A tryptophan sits on a helix of the target, a bacterial DUF3892 domain-containing protein, with a lysine-bearing loop just beyond it. This is the site faced by the antibody Fv variants ranked here.

Target sequence: MAIRITCINKDNGFHENPNLAITHLGWIGEDGNTGKSTRLEIYNWIKNKKGEAYVADIYGNRAKVITAETYNGTQYLKTEADHSTKNNLLSLPECN

Starting design: VH: EVTLKESGPALVKPTQTLTLTCTFSGFSIGTNDIDAGWIRQPPGKALEWLANIYMWGLKGYNPSLKNRLTISKDTSKNQVVLTMTNMDPVDTATYYCARLIDYVIAVWGQGTMVTVSS VL: DIQMTQSPSSLSASVGDRVTITCLASEDIKNKLAWYQQKPGKAPKLLIYAASTLQSGVPSRFSGSGSGTDYTLTISSLQPEDFATYYCQQYWSYTDTFGGGTKVEIK

Computed backbone of the complex, before any changes:
Amino acid sequence: MAIRITCINKDNGFHENPNLAITHLGWIGEDGNTGKSTRLEIYNWIKNKKGEAYVADIYGNRAKVITAETYNGTQYLKTEADHSTKNNLLSLPECN
Amino acid sequence: EVTLKESGPALVKPTQTLTLTCTFSGFSIGTNDIDAGWIRQPPGKALEWLANIYMWGLKGYNPSLKNRLTISKDTSKNQVVLTMTNMDPVDTATYYCARLIDYVIAVWGQGTMVTVSS
Amino acid sequence: DIQMTQSPSSLSASVGDRVTITCLASEDIKNKLAWYQQKPGKAPKLLIYAASTLQSGVPSRFSGSGSGTDYTLTISSLQPEDFATYYCQQYWSYTDTFGGGTKVEIK
């Protein structure tokens, strides 16, 4: 089962890795159910429960959301397409 | 200490809808969200997972039963609720609720026997 | 859906015996494997999680090992209270699945 990430919330902090500013992610499931979860909730679900998450454009092109850690061990999320800025988490709108 | 108790009918007729409740004691699920699940065991047979509900709202269902199952939280009654439609004699089993910690079943309820017959 | 194949389905053993029970997963489950003990008429009880981590209060004669798709529960010296049915369970995938169980009986 997969969720589509539709929006993010960011903190006002300064981060060397801009993905670390993401505090919450809004999502929609395959059944149309929606929610908003913390970065660490989504991280743990992908890492430890075989969770699948993606971002998509209006044409249906998808980028897989994956887990990552900084060298200091800070857990965060990013899209898998490493040379493309399309479907980037940071380009999503703010959740209300 | 958190404890769990299943309640519901002991006897259900074929085609009827079963509703089971799992009542949590020892803290409020309305202020302390919780991961929970349901498992059943037909007499003399293996354990079968039915459904999970996670604290952040996601639900999981056994794929062979997913069209018949609904899991929800009723925070006003401090309960997790399982509904199973179109009951059949093969659904006769002991039904357990469970508390999950890090996706592992850490605490089982005592179980409630449900018999499906005319 | 991840299939769990547990073997043997039953075994007979004497007090003091070393007992091993195996669980095979249809794909890598990332060590997200639990073992449960169930005595007749009772709810199951968690013994081991994360493949090898012993739950609090469980005797040290129980151990778990394995990785990937192959997992083992070992009872190093069987005691009278260990005659029960044992279940493995993967909790890696979205849908949890149990093994078929292993009934350990007195010889």
């Amino acid at each position: 089962m997969a969720i589509r990430i539709t929006c993010i919330n960011k903190d006002n902090g300064f981060h060397e890795n801009p993905n670390l500013a993401i505090t919450h992610l809004g999502w929609i499931g395959e059944d149309g159910n929606t929610g908003k979860s913390t970065r660490l909730e989504i991280y743990n679900w992908i890492k430890n429960k075989k969770g699948e998450a993606y971002v998509a454009d209006i044409y249906g092109n998808r980028a897989k959301v994956i887990t990552a850690e900084t060298y200091n061990g800070t857990q965060y999320l990013k899209t898998e397409a490493d040379h493309s800025t399309k479907n980037n988490l940071l380009s999503l709108p703010e959740c209300n | 200490e958190v404890t769990l108790k299943e309640s519901g009918p002991a006897l259900v007729k074929p085609t009827q809808t079963l509703t089971l409740t799992c009542t949590f004691s020892g803290f409020s699920i309305g202020t302390n969200d919780i991961d929970a699940g349901w498992i059943r065991q037909p007499p003399g047979k293996a354990l079968e997972w039915l459904a999970n509900i996670y604290m952040w709202g996601l639900k999981g269902y056994n794929p062979s039963l997913k069209n018949r199952l609904t899991i929800s939280k009723d925070t006003s009654k401090n309960q997790v609720v399982l509904t199973m439609t179109n009951m059949d004699p093969v659904d006769t089993a002991t039904y357990y609720c469970a508390r999950l910690i890090d996706y592992v079943i850490a605490v089982w309820g005592q179980g409630t026997m449900v018999t499906v017959s005319s | 859906d991840i299939q769990m194949t547990q073997s043997p389905s039953s075994l007979s053993a004497s007090v003091g015996d070393r007992v091993t029970i195996t669980c095979l997963a249809s794909e890598d489950i990332k060590n997200k494997l639990a073992w449960y003990q169930q005595k007749p008429g009772k709810a199951p009880k968690l013994l081991i999680y994360a493949a090898s981590t012993l739950q609090s209060g469980v005797p040290s004669r129980f151990s778990g090992s394995g990785s990937g798709t192959d997992y083992t529960l070992t009872i190093s010296s069987l005691q009278p209270e260990d005659f029960a049915t044992y279940y493995c369970q993967q909790y890696w995938s979205y849908t949890d699945t149990f093994g078929g169980g292993t009934k350990v009986e007195i010889k």

Structures and outcomes alike are computed rather than measured, with each mutation's effect inferred from a prediction of the interface. Antibody residues carry H: or L: for the heavy or light chain, and target residues have no prefix. Numbering runs sequentially along each chain.

In the starting model, that tryptophan, Trp45, lies against H:Trp56 and H:Leu58 of CDR-H2. H:Tyr103 of CDR-H3 reaches the same helix, while the light chain meets Asn48, Lys49, Lys50 and Met1. Each round mutates the template, meaning the best design so far, and is judged against it.

Q: H:Gly60, in CDR-H2, has no consistent contact with the target. Does H:Gly60Glu help, hurt or make no difference?

A: It helps predicted binding greatly and enters the template. The glutamate hydrogen-bonds to Trp45, whose indole NH is a natural donor. A side chain here probably bridges a gap that glycine leaves open, though this round cannot separate the hydrogen bond from simply occupying the space.

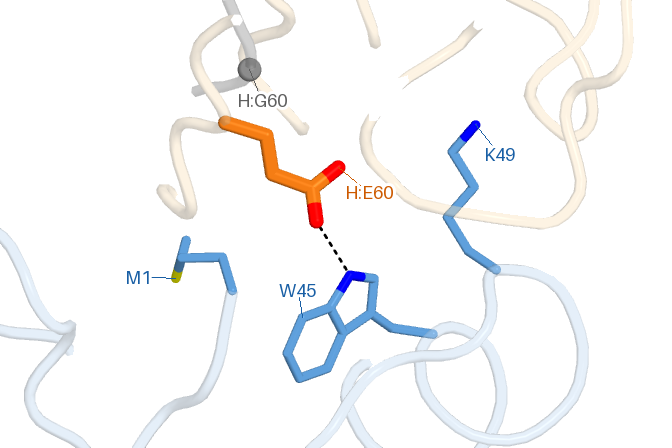
H:Gly60Glu, with the old residue in gray, the new one in orange, and target Met1, Trp45 and Lys49 in blue. Only one of the repeated predictions is pictured each time, with dashes for its possible hydrogen bonds; the text goes by what most predictions agree on, which may be fewer bonds.

Q: H:Tyr103 hydrogen-bonds to Asn44 and rests against Asn48 and Lys49. What is the expected outcome of H:Tyr103Gln?

A: Binding is predicted to be much impaired, so tyrosine stays. The variant cannot be placed reliably on the target. Glutamine can still make hydrogen bonds, but it presumably lacks the reach and flat surface that let tyrosine lie along the end of the helix.

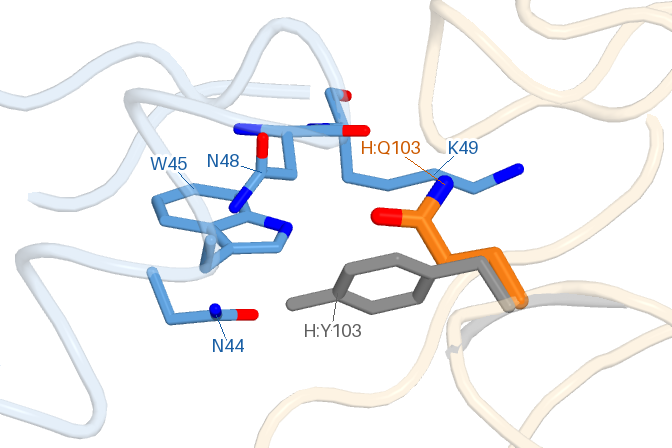
H:Tyr103Gln laid onto the template's pose, with Asn44, Trp45, Asn48 and Lys49.

Q: H:Trp56 nestles among Trp27, Ser37, Glu41, Ile42 and Trp45, with a backbone hydrogen bond to Ser37. L:Lys32, in CDR-L1, touches Asn48. Should pairing H:Trp56Phe with L:Lys32Arg worry me, or not?

A: Yes, binding is predicted to worsen sharply, and neither mutation is kept. No dependable pose emerges. Phenylalanine may be too small to span the strand and helix residues that tryptophan covers, but this round alone cannot assign the loss to either mutation.

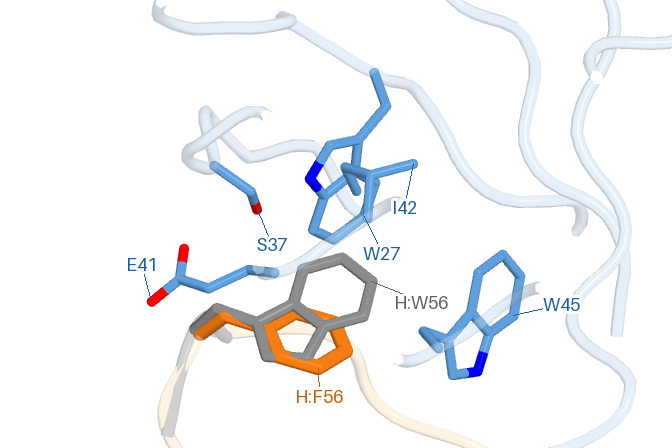
H:Trp56Phe with Trp27, Ser37, Glu41, Ile42 and Trp45.

Q: L:Trp92, in CDR-L3, lies across Asn48, Lys49 and Lys50, and its backbone hydrogen-bonds to that of Lys50. Would L:Trp92Arg be worth keeping?

A: No, modelled binding declines steeply, and the arrangement of the complex becomes uncertain. A broad indole suits the hydrocarbon stems of lysines. Arginine likely gives up that fit while bringing positive charge to an already positive loop.

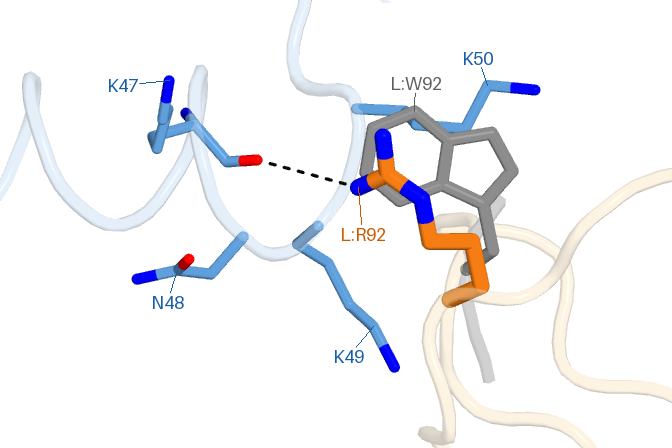
L:Trp92Arg beside Lys47, Asn48, Lys49 and Lys50.

Q: H:Glu60 hydrogen-bonds to Trp45, while H:Tyr103 engages Asn44, Asn48 and Lys49. True or false: H:Glu60Arg together with H:Tyr103Trp would favor binding?

A: False; the pair strongly disfavors predicted binding, and the template stands. The model is too uncertain to supply new contacts. Arginine might be repelled by nearby Lys49, and tryptophan adds bulk while dropping the tyrosine hydroxyl. Either or both could be responsible.

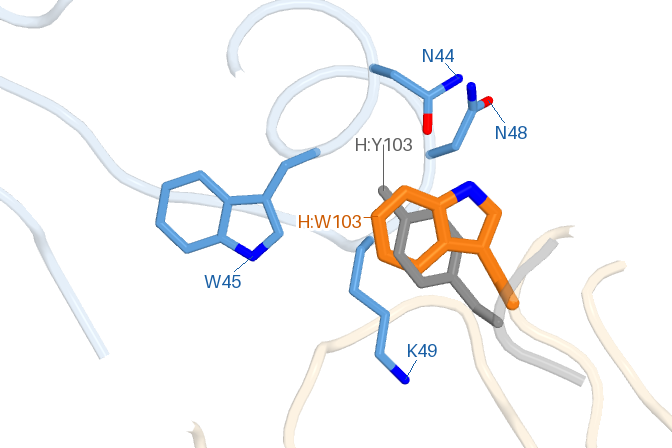
H:Tyr103Trp laid onto the template's pose, with Asn44, Trp45, Asn48 and Lys49.

Q: H:Tyr54, in CDR-H2, only grazes Lys49. How would you rate H:Tyr54Phe: helpful, harmful or neutral?

A: Neutral in the prediction, so the template keeps tyrosine. Phenylalanine brushes Lys49 just as lightly, and the backbone hydrogen bond from L:Tyr91 to Lys49 disappears at no evident cost. The hydroxyl at H:54 appears dispensable.

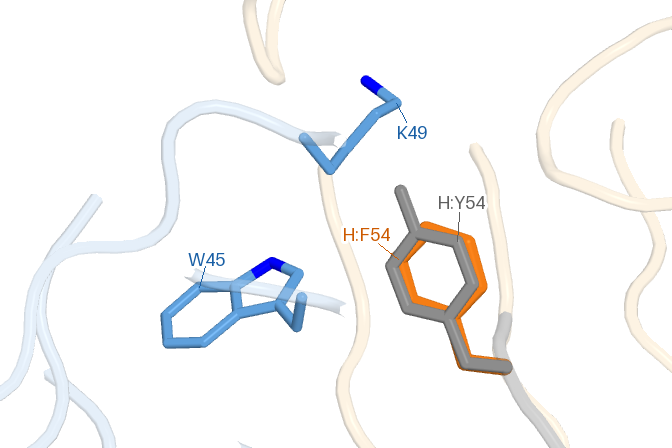
H:Tyr54Phe near Trp45 and Lys49.

Q: Take the same tyrosine, with its glancing contact on Lys49. What do you expect from H:Tyr54Glu?

A: Predicted binding is far weaker, and the mutation is dropped. A carboxylate near a lysine sounds attractive, yet no trustworthy pose results. Since phenylalanine is tolerated, the ring may support the shape of the binding loops, a job that needs little direct contact with the target.

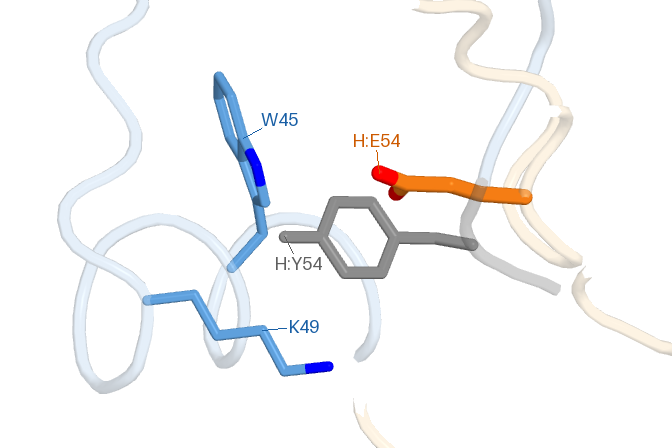
H:Tyr54Glu near Trp45 and Lys49.

Q: H:Leu58 leans on the rings of Trp27 and Trp45. Is H:Leu58Asn cause for concern, or can I relax?

A: Concern is warranted: computed binding falls heavily, and leucine stays. The prediction settles on no clear placement. Asparagine is close to leucine in size, so the likely trouble is polarity, with an amide shedding water to sit against an aromatic surface.

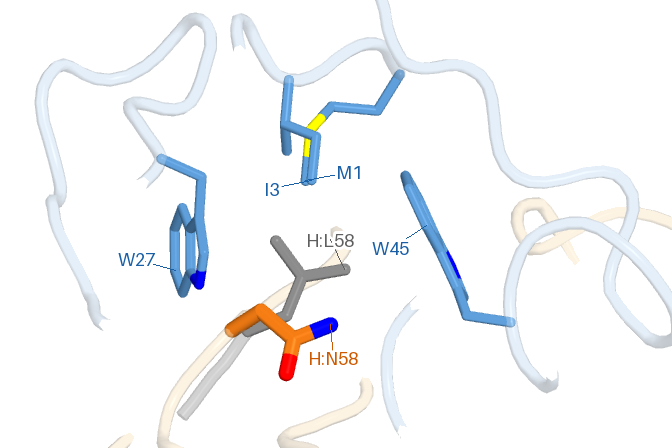
H:Leu58Asn laid onto the template's pose, with Met1, Ile3, Trp27 and Trp45.

Q: L:Tyr94, in CDR-L3, touches Met1 and hydrogen-bonds to its backbone. Would L:Tyr94Gln be worth adopting?

A: Yes, predicted binding improves, and it joins the template. Glutamine preserves the Met1 interactions, adds a hydrogen bond to the Lys50 backbone and rests against Trp45, although L:Trp92 loses its packing against Lys49. A slim amide that both donates and accepts hydrogen bonds seems well suited to linking these stretches of backbone.

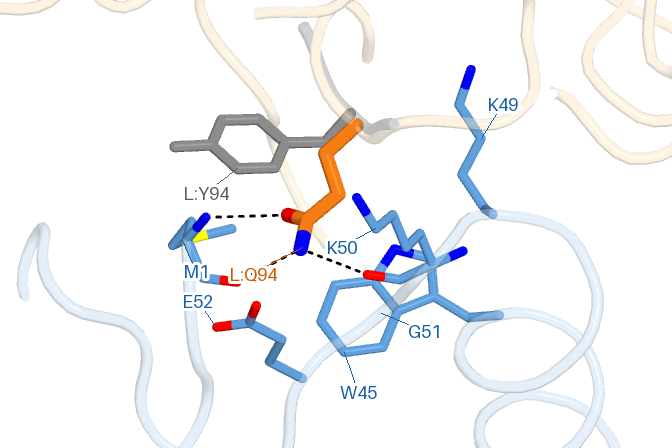
L:Tyr94Gln among Met1, Trp45, Lys49, Lys50, Gly51 and Glu52.

Q: H:Asp33, in CDR-H1, makes no lasting target contact, and H:Met55, in CDR-H2, just skims Glu41. True or false: H:Asp33Lys with H:Met55Tyr would favor binding?

A: True, as modelled, and both are carried forward. H:Tyr55 lies against Glu41 on the helix and hydrogen-bonds to it, while H:Lys33 still has no steady partner. Tyrosine offers the more visible explanation, but the charge reversal could act at a distance, and neither mutation is tested alone.

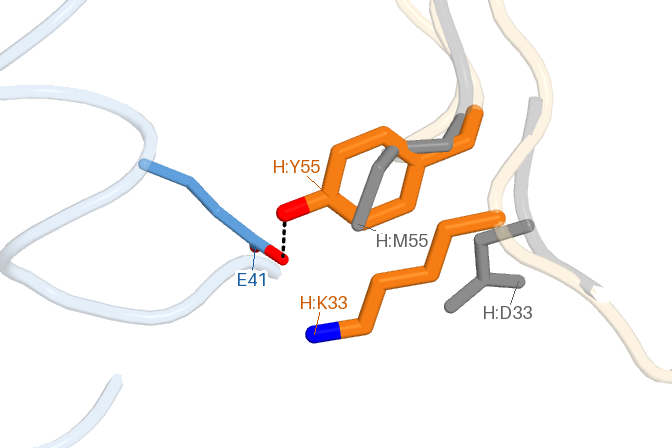
H:Met55Tyr and H:Asp33Lys, shown with Glu41.

Q: H:Tyr61, in CDR-H2, has only marginal contact with Asp31. Does H:Tyr61Trp help, hurt or leave things level?

A: Predicted binding stays about level, and the template is unchanged. Tryptophan settles against Met1 and Asp31, and L:Gln94 picks up Gly51. The added contacts bring no clear gain, and the model does not reveal why.

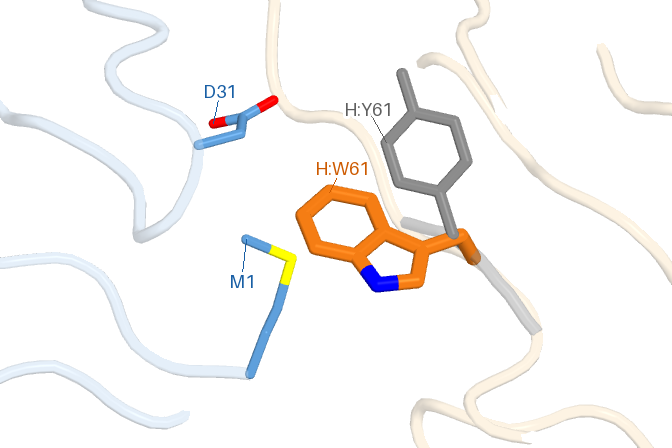
H:Tyr61Trp with Met1 and Asp31.

Q: L:Ser93, in CDR-L3, hydrogen-bonds to Lys49 through its own backbone. How should L:Ser93Asp compare with the template?

A: Expected binding is comparable, so serine remains. Aspartate retains the backbone bond and touches Lys50 without forming a salt bridge. The position probably contributes through its main chain, which both residues supply.

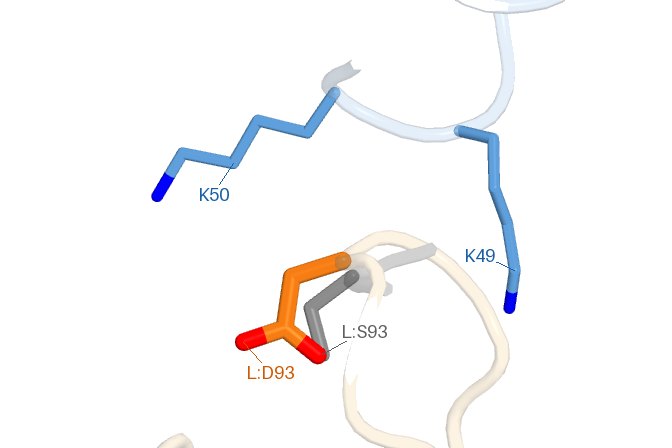
L:Ser93Asp beside Lys49 and Lys50.

Q: L:Lys32 now both touches Asn48 and hydrogen-bonds to it. Should L:Lys32Arg on its own worry me, or not?

A: No, it seems to leave predicted binding alone, and the template keeps lysine. Arginine loses the packing but holds the hydrogen bond, suggesting that either long donor serves. This points to H:Trp56Phe as the likelier cause of the earlier paired loss, though the template has changed since then.

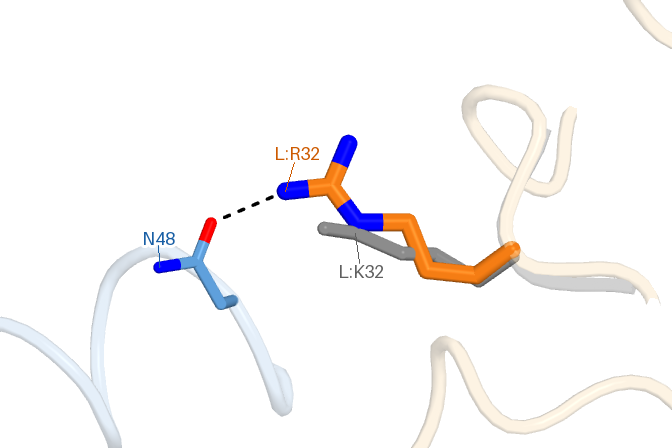
L:Lys32Arg next to Asn48.

Q: In the current template, H:Trp56 covers Trp27, Ser37, Glu41 and Trp45. Would H:Trp56Tyr earn a place?

A: No, predicted binding drops by a wide margin. Tyrosine keeps Ser37 and Glu41 but loses both target tryptophans. H:Glu60 gains a salt bridge to Lys49, while the hydrogen bonds from H:Tyr103 to Asn44 and L:Tyr91 to Lys49 vanish, as does the packing of L:Lys32 against Asn48. The smaller ring apparently cannot reach the aromatic patch, and the wider interface shifts.

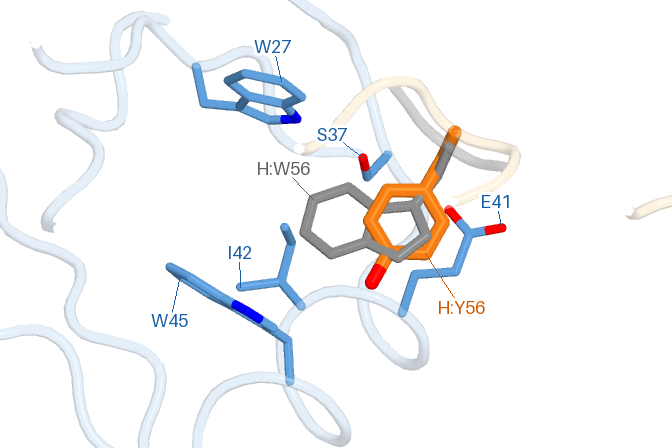
H:Trp56Tyr with Trp27, Ser37, Glu41, Ile42 and Trp45.

Q: The surface under H:Trp56 includes acidic Glu41 as well as Trp27, Ser37 and Trp45. True or false: H:Trp56Arg would favor binding?

A: False; computed binding is far poorer, and tryptophan stays. Arginine forms a salt bridge with Glu41 but abandons the other partners. Elsewhere, H:Glu60 pairs with Lys49, H:Leu58 trades Met1 for Ile3, the H:Tyr103 hydrogen bond moves to the Asn44 backbone, and L:Lys32 stops packing against Asn48. New salt bridges seem unable to repay the lost aromatic contact.

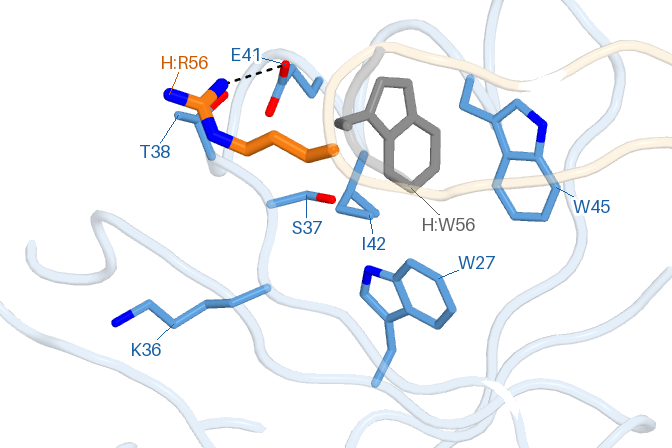
H:Trp56Arg with target residues including Trp27, Ser37, Glu41 and Trp45.

Q: H:Glu60 still hydrogen-bonds to Trp45. Is H:Glu60Ile helpful, harmful or neutral?

A: About neutral for predicted binding, so glutamate is retained. Isoleucine gives up the hydrogen bond and rests on Met1, while L:Gln94 gains packing against Lys50 and Gly51. The advantage over glycine may therefore come from having a side chain that reaches the target, by either polar or nonpolar contact.

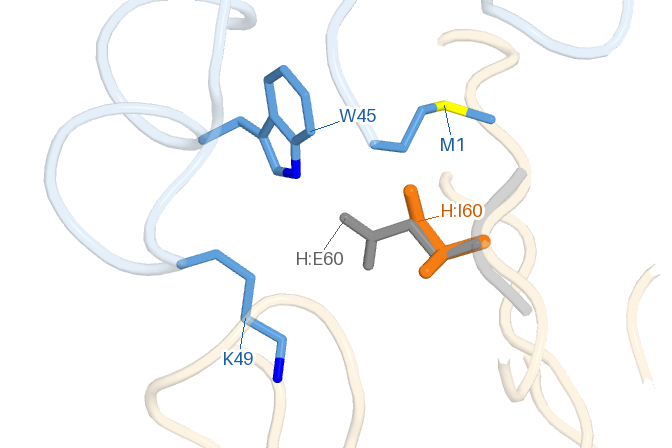
H:Glu60Ile with Met1, Trp45 and Lys49.

The best design overall carries H:Asp33Lys, H:Met55Tyr, H:Gly60Glu and L:Tyr94Gln. It ranks far above the start in predicted binding, and its interface is modelled with confidence.

Final design: VH: EVTLKESGPALVKPTQTLTLTCTFSGFSIGTNKIDAGWIRQPPGKALEWLANIYYWGLKEYNPSLKNRLTISKDTSKNQVVLTMTNMDPVDTATYYCARLIDYVIAVWGQGTMVTVSS VL: DIQMTQSPSSLSASVGDRVTITCLASEDIKNKLAWYQQKPGKAPKLLIYAASTLQSGVPSRFSGSGSGTDYTLTISSLQPEDFATYYCQQYWSQTDTFGGGTKVEIK

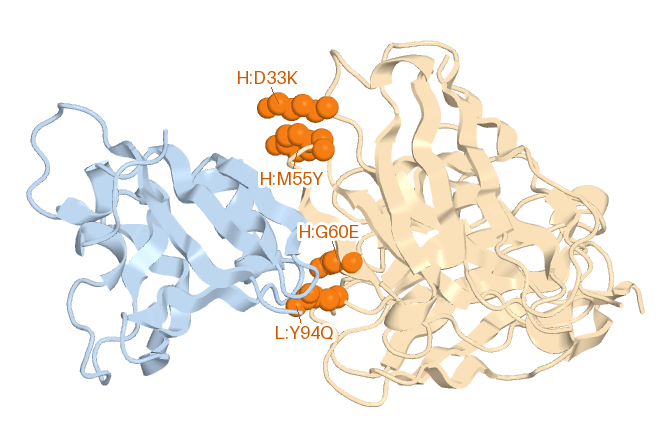
The whole final complex, with the target in pale blue, the binder in pale orange and the side chains that differ from the start as orange spheres.

The predictions favor a binder that covers Trp27 and Trp45 with hydrophobic side chains: tryptophan at H:56 and leucine at H:58. Along the helix they favor tyrosine at H:103, which combines packing with a hydrogen bond to Asn44. At the lysine loop they favor tryptophan at L:92 and glutamine at L:94, the latter linking the Met1 and Lys50 backbones. Salt bridges from L:Asp96 to Lys49 and L:Glu27 to Lys50 appear in both the starting and final models, though no round tests them.

H:60 does better with glutamate than with glycine, and isoleucine serves about as well as glutamate. H:54 accepts tyrosine or phenylalanine, and H:Tyr55 with H:Lys33 is favored as a pair. H:61, L:32 and L:93 tolerate the alternatives tried. The predictions argue against shrinking H:Trp56, making H:Leu58 polar, or exchanging the rings at H:54, H:56, H:103 and L:92 for charged or amide side chains, even when an opposite charge lies close by on the target.